Client: The target is a C2H2-type domain-containing protein from Sulfolobales.

Target sequence: MKPVDIKSLVNYVSLKILGGGDYLLNALEEYLVKGEGPAIVAHKYNISKHQLRGYAQRIIEKSGSEIRAKKVIPILQYLAEGIEPIVERNDNGVYTCKLCNTVVAREDTEEHVRKYHKDQLSLAIKKMMERLEEYKAKREKALVVTAS

Starting minibinder: GLTPEEAEQAERTDRELDPLLDQIFGQFRAFRETEDLEEKRRIVAESEDLVRQFAAVAEANNVPAKEALIYEWEELDEQKAEIAELAAAQAAQ

Here is the predicted structure of the unmutated complex.
Amino acid sequence: MKPVDIKSLVNYVSLKILGGGDYLLNALEEYLVKGEGPAIVAHKYNISKHQLRGYAQRIIEKSGSEIRAKKVIPILQYLAEGIEPIVERNDNGVYTCKLCNTVVAREDTEEHVRKYHKDQLSLAIKKMMERLEEYKAKREKALVVTAS
Amino acid sequence: GLTPEEAEQAERTDRELDPLLDQIFGQFRAFRETEDLEEKRRIVAESEDLVRQFAAVAEANNVPAKEALIYEWEELDEQKAEIAELAAAQAAQ
Repeated sequence: MKPVDIKSLVNYVSLKILGGGDYLLNALEEYLVKGEGPAIVAHKYNISKHQLRGYAQRIIEKSGSEIRAKKVIPILQYLAEGIEPIVERNDNGVYTCKLCNTVVAREDTEEHVRKYHKDQLSLAIKKMMERLEEYKAKREKALVVTAS
Repeated sequence: GLTPEEAEQAERTDRELDPLLDQIFGQFRAFRETEDLEEKRRIVAESEDLVRQFAAVAEANNVPAKEALIYEWEELDEQKAEIAELAAAQAAQ
């Protein structure tokens, strides 16, 4: 069992959100933390069940286990507050980069961000890591049982 | 909402796709559990074949395969990069 690599999770989540996946952590909370059926959750967020399962698999891998993923998802939600997508998904499922004014295929949105918007990605990662330090400071005095 | 016929077709499609996805996740685990470079190459090739099978079934049934398989293609790219690094390291010894 591997320890949680929080920086890897922050990098992953930052990229997914900027690339139009601002629903990601809420969908994972409903599926993995609240135990809602994957078809119901996928329908709510207008993605396929199989896409949702893939997201879940990646978060479980980076967290080291499903149990750890369930604990990490609420933390990531806190860290990601205020991070907004650069690529937006409209009501018809079309993704458009707000900075380039270019339509981008869903499967390419993250490569587009990584390639053309590195500064925004670095800023999002920095903001999430700063919030992580804030989170740790808030828990410092109450942390008798941080692993439970 | 879906007609009864459309709902039945969706369930039939899921019965074909779900086992393929389970196999793909199993192959990804097997890749991580072996340290043998030749075995890693074999697993990646088998994994890619399974992902392509999933995509073909999905597209034949109007499921958007590219969006469904974002994670799997990311993982395959990472595994191929890992293989390339391991091969280079062995060649340098």

Consultant: All structures and binding changes here are computed predictions, and none has been checked by measurement.

Client: What does the binder mutation A68->N do in the first round?

Consultant: It is predicted to be tolerated, with no real change. A68, in a binder loop, only grazes the target's S48, H50 and Q51. Asparagine hydrogen-bonds to S48 and rests against H50, but the binder loses D18's hydrogen bond to H50 and K66's salt bridge to target E107. Gains and losses may cancel, and the starting design remains the running best.

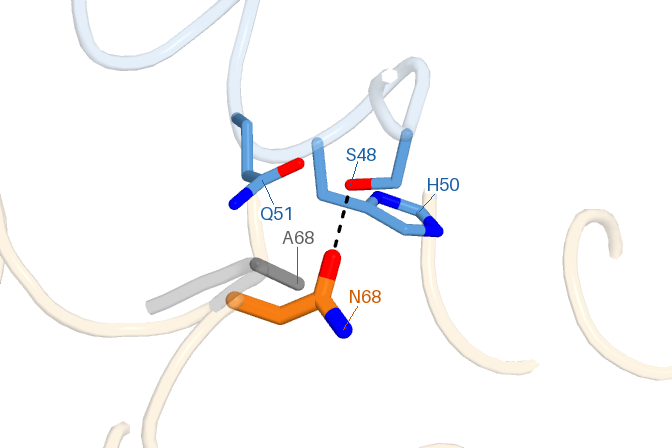
A68->N beside target S48, H50 and Q51, with the old side chain gray, the new one orange and target residues blue. The close-ups each come from a single predicted structure, whose polar contacts are dashed; only those that persist from model to model count as bonds in the text.

Client: What about D18->S, in the binder's first helix?

Consultant: It is predicted to be highly damaging. D18 forms salt bridges with the target's K49 and R53 and a hydrogen bond with H50, whereas the variant has no reliable bound arrangement. A short, neutral serine probably cannot hold this basic patch.

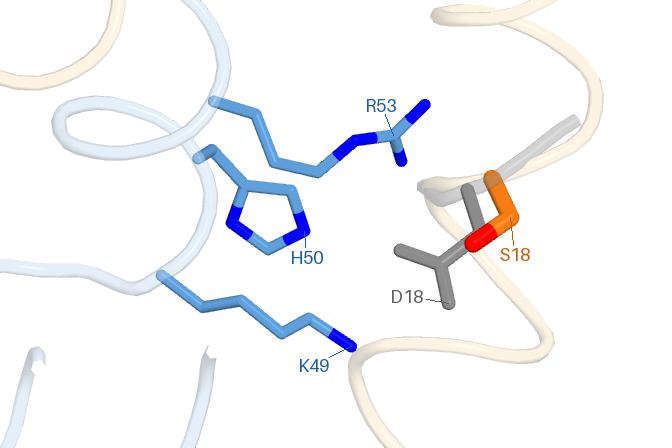
D18->S overlaid on the earlier pose, with target K49, H50 and R53.

Client: How do L17->K, L21->A and E74->D fare together?

Consultant: They give a much poorer predicted binder. Both first-helix leucines lie against target H50, L21 also meets R53, and E74 in the third helix pairs with target K16. The variant cannot be placed confidently. Lost nonpolar cover or a shorter acid could be responsible, but this round cannot separate them.

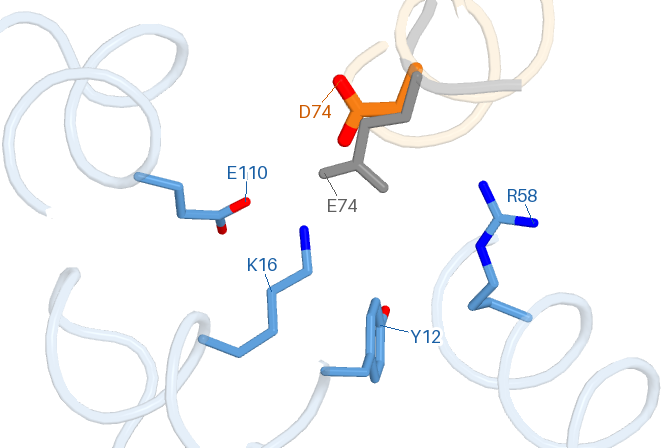
E74->D overlaid on the earlier pose, with target Y12, K16, R58 and E110.

Client: And A68->L in the loop?

Consultant: That is predicted to destabilize the complex greatly. Alanine sits at the edge of contact with target S48, H50 and Q51, and with leucine no dependable pose emerges. The larger side chain may not fit there.

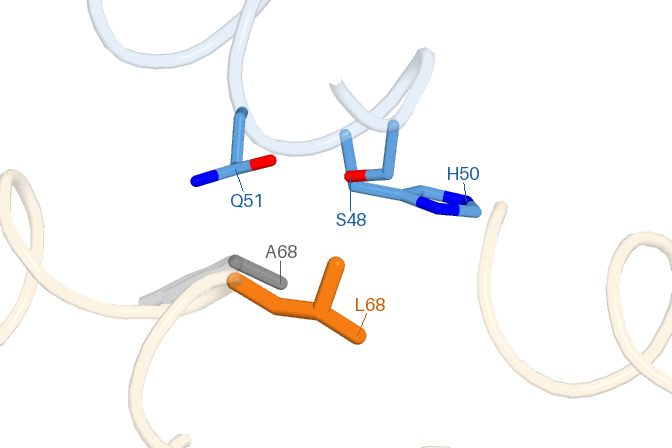
A68->L near target S48, H50 and Q51.

Client: What happens with D22->G?

Consultant: The predicted effect is strongly negative. Binder D22 forms a salt bridge with target R53, and the variant's position is uncertain. Glycine removes the charge and tends to loosen helices, either of which could matter in the first helix.

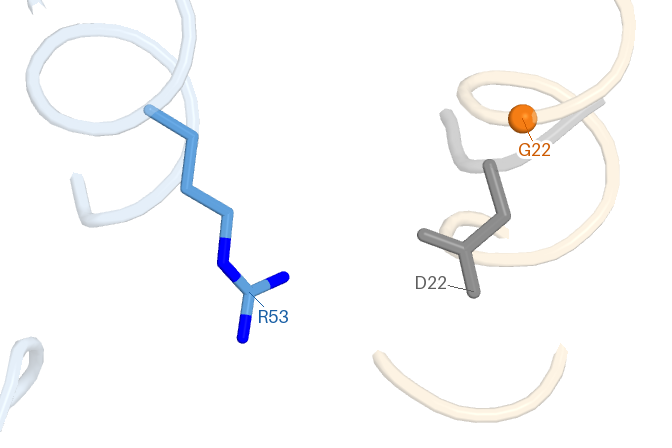
D22->G with target R53.

Client: What comes of combining A68->V, E75->I and E78->T?

Consultant: The combination is predicted to improve binding and becomes the running best. V68 nestles against target H50, which alanine hardly reaches. In the third helix, E75 and E78 both give up salt bridges to target R58. I75 lies against target E61, replacing an acid that probably repels it, while T78 makes no lasting contact.

The binder also shifts. Its D14 gains a hydrogen bond to target H50, its F28 meets Q57 and its I70 meets Q51, while its D18 lets go of H50 and R53, and its L21 leaves H50. No single mutation can take the credit, and all three are carried forward.

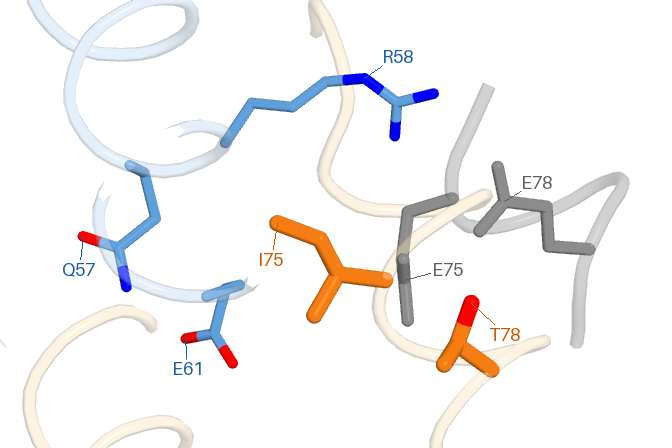
E75->I and E78->T with target Q57, R58 and E61.

Client: On that design, what does E67->L do?

Consultant: It is predicted to impair binding severely. Loop residue E67 only brushes the target's S48, H50 and R106, yet the leucine variant has no convincing placement. The contacts do not explain so large a loss.

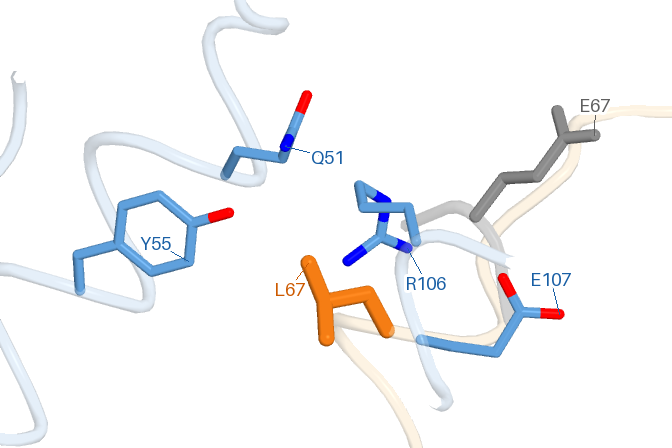
E67->L overlaid on the earlier pose, with target Q51, Y55, R106 and E107.

Client: How about I70->R in the same loop?

Consultant: This is a far poorer predicted binder. I70 fits against the target's H50, Q51, G54 and Y55, and arginine leaves the pose unresolved. Glycine has no side chain, so the surface around G54 plausibly suits a compact nonpolar group better than a long, charged one.

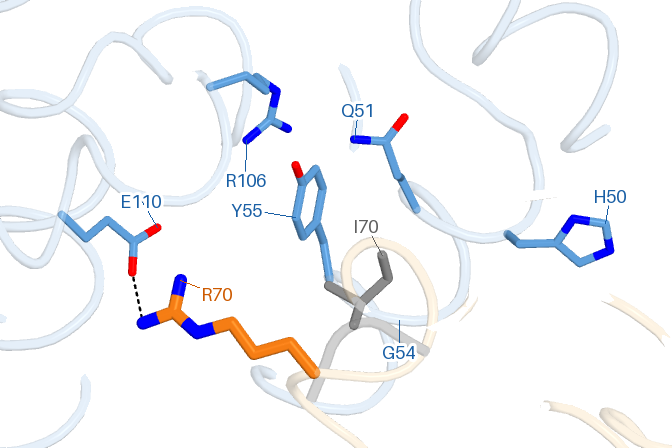
I70->R with target H50, Q51, G54, Y55, R106 and E110.

Client: What does F25->Y change?

Consultant: It is predicted to be very damaging. In the first helix, F25 lays its ring against target R53 and Q57. With tyrosine the binder takes a different pose, and the ring only skims Q57. The added hydroxyl may be hard to accommodate in the earlier arrangement.

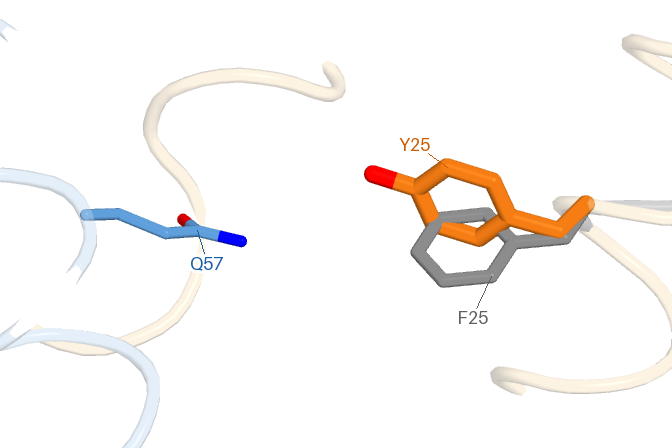
F25->Y near target Q57, with the old binder overlaid on the new pose.

Client: And a round with R32->A, E35->R and E74->D?

Consultant: Together they are predicted to destabilize the complex sharply. In the running best, binder R32 lies along target E61 and pairs with its charge, loop residue E35 has no steady partner, and E74 pairs with target R58. No trustworthy pose is found for the variant. Disrupted salt bridges are a plausible cause, but no mutation can be singled out.

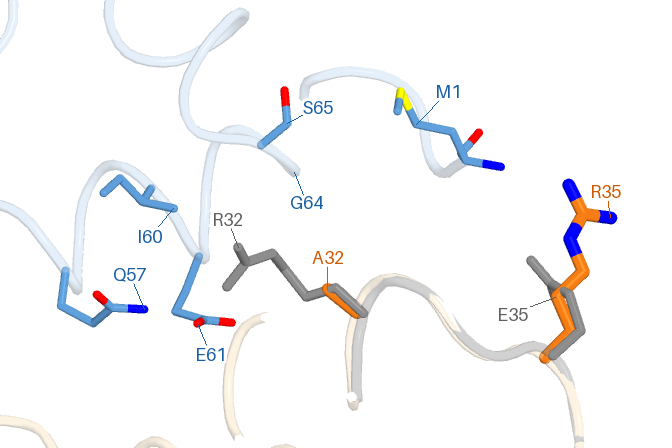
R32->A and E35->R overlaid on the earlier pose, with target residues including Q57, I60 and E61.

Client: What is the outcome of I70->V?

Consultant: The predicted effect is large and negative. Valine keeps contact with target Q51, G54 and Y55 but no longer reaches H50. The binder's neighboring Y71 also loses its hydrogen bond to target Y12 and its contact with G54. Isoleucine's extra carbon seems to help seat this stretch of loop.

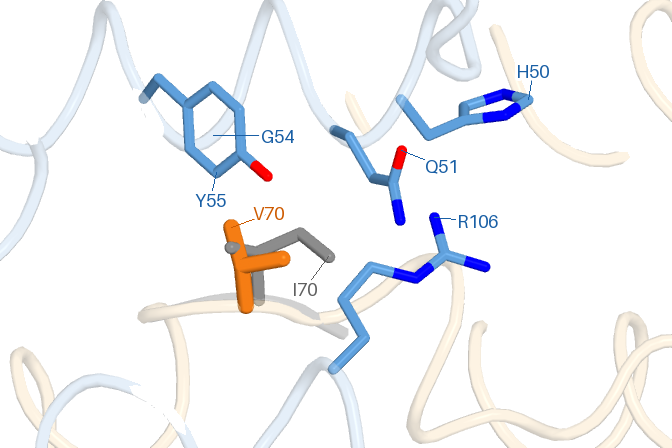
I70->V with target H50, Q51, G54, Y55 and R106.

Client: How does Q79->K do, in the third helix?

Consultant: It is predicted to be advantageous and joins the running best. Q79 has no persistent target contact, whereas lysine forms a salt bridge with target E61. Binder E74 loses its bridge to target R58, but the new charge pair appears to outweigh that.

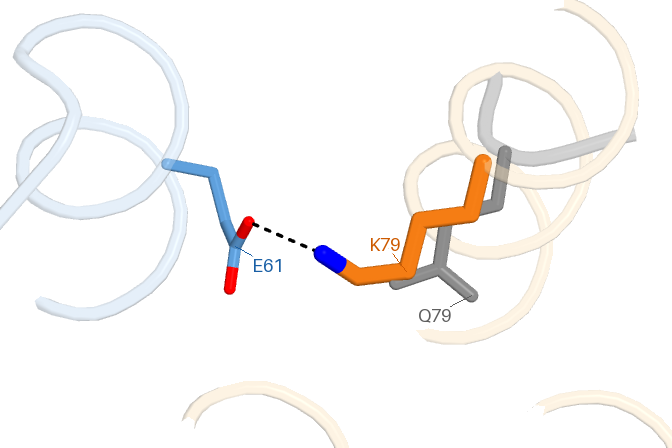
Q79->K with target E61.

Client: With K79 in place, what does I70->R do?

Consultant: It is again predicted to impair binding greatly. Arginine leaves isoleucine's site on target H50, Q51, G54 and Y55 to pair with E110 and hydrogen-bond to the backbone of E107. Binder D14 and E67 gain salt bridges to target K49 and R106, respectively, though E67 nears the like-charged E107. Binder D14, K66 and Y71 lose their hydrogen bonds to H50, R106 and Y12. New salt bridges apparently cannot replace the close fit of I70.

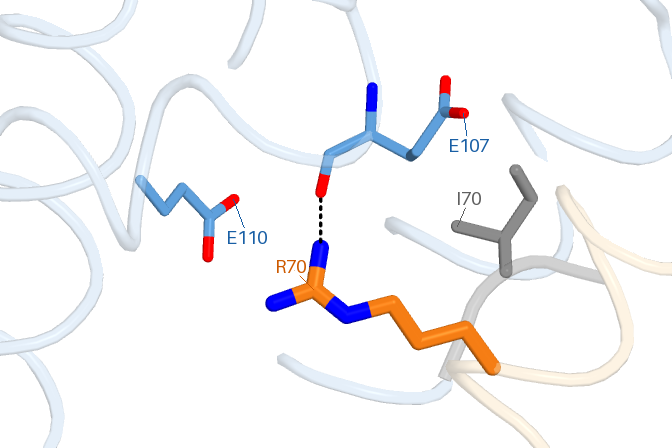
I70->R near target E107 and E110, with the old binder overlaid on the new pose.

Client: What about F25->E?

Consultant: It makes a much poorer predicted binder. Glutamate loses the ring's contacts with target R53 and Q57 and finds no stable partner, despite R53's opposite charge. Binder Y71 also loses its hydrogen bond to target Y12. Taken with the tyrosine result, this suggests that the site prefers a wholly nonpolar ring.

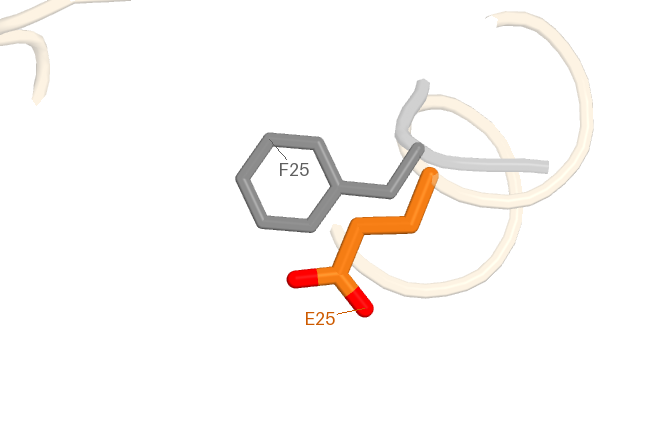
F25->E, with the old binder overlaid on the new pose.

Client: How do D14->A, L17->E and Y71->H work out?

Consultant: The set is predicted to be severely damaging. Binder D14 hydrogen-bonds to target H50, and L17 leans on it. In the loop, Y71 hydrogen-bonds to target Y12 and E110 and also touches G54, Y55 and R58. The variant's pose is undetermined. A smaller histidine may not span that site, though the other mutations could matter as much.

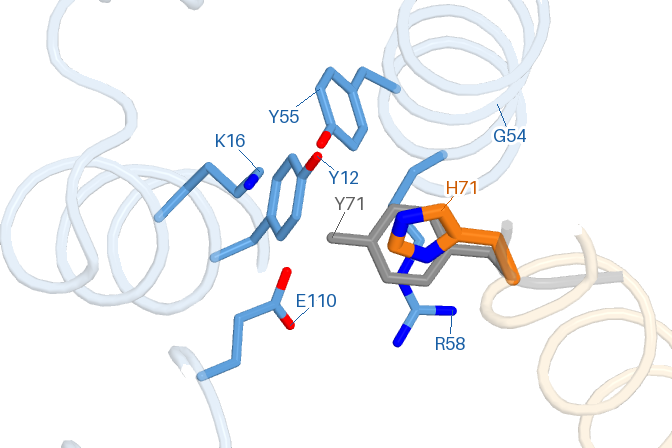
Y71->H overlaid on the earlier pose, with target Y12, K16, G54, Y55, R58 and E110.

Client: And V68->Y?

Consultant: It is predicted to destabilize the complex heavily. Valine sits against target H50, while tyrosine yields no reliable pose. As with leucine at this loop position, excess bulk is a likely reason.

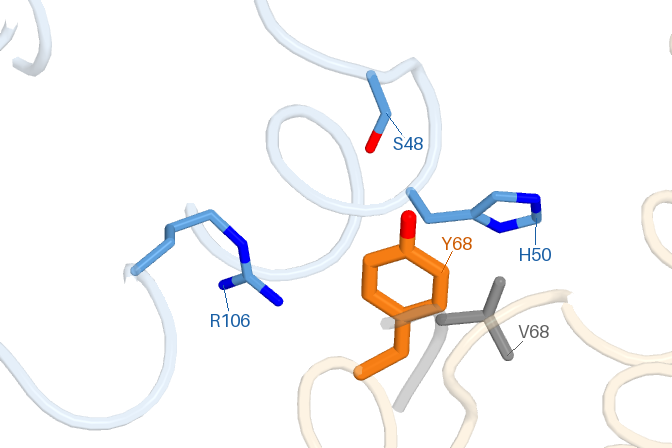
V68->Y overlaid on the earlier pose, with target S48, H50 and R106.

Client: What does L17->K do by itself?

Consultant: Its predicted effect is strongly negative. L17 offers target H50 a nonpolar surface, and the lysine variant cannot be positioned with confidence. Both combinations that charge this position also fare badly, which fits a need for hydrophobic contact.

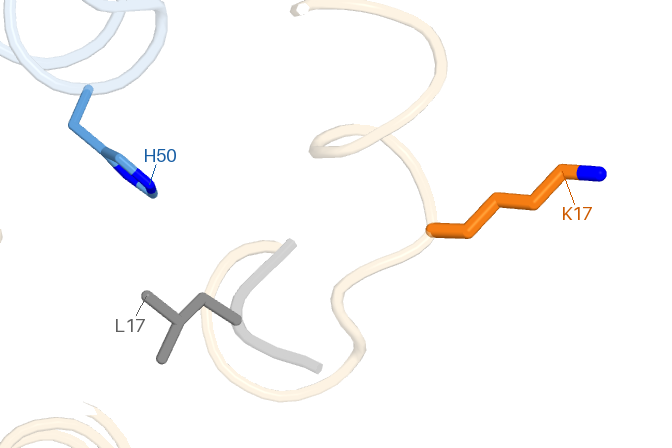
L17->K overlaid on the earlier pose, with target H50.

Client: What about T78->E, which restores the starting residue?

Consultant: It is predicted to stabilize the complex and is kept in the running best. T78 has no regular partner, whereas the longer, charged glutamate regains the salt bridge with target R58. This suggests that the earlier triple mutation succeeds in spite of E78->T.

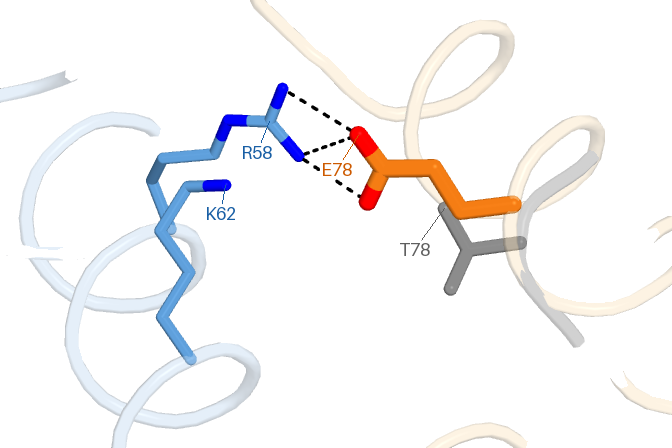
T78->E with target R58 and K62.

Client: Which design is best overall?

Consultant: The one carrying A68->V, E75->I and Q79->K. It is a far better predicted binder than the start, with a confidently modelled interface.

Final sequence: GLTPEEAEQAERTDRELDPLLDQIFGQFRAFRETEDLEEKRRIVAESEDLVRQFAAVAEANNVPAKEVLIYEWEILDEKKAEIAELAAAQAAQ

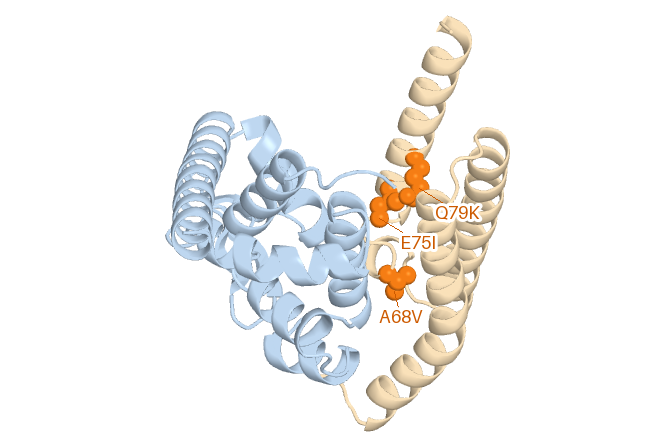
The whole final complex, with the target pale blue, the binder pale orange and side chains that differ from the start as orange spheres.

Client: What does this target want from a binder?

Consultant: The predictions favor a closely fitted nonpolar center. Binder I70 and Y71 cover the target around G54 and Y55, with the tyrosine also hydrogen-bonding to Y12 and E110. Binder L17 and a compact V68 meet target H50, while L21, F25 and F28 line the target's R53 and Q57.

Around that center, they favor complementary charges: binder acids at 14 and 18 for target K49, at 22 for R53, and at 74 and 78 for R58, plus binder K66 for E107. Target E61 is served by the binder's basic R32 and K79, with nonpolar I75 alongside, although the mutations to I75 and V68 are never assessed apart.

They disfavor bulk at binder position 68, charge at 17, a shorter or charged residue at 70, added polarity at 25, and removing the acids at 18 and 22. Even E67, with little direct contact, is predicted to be a poor place for leucine.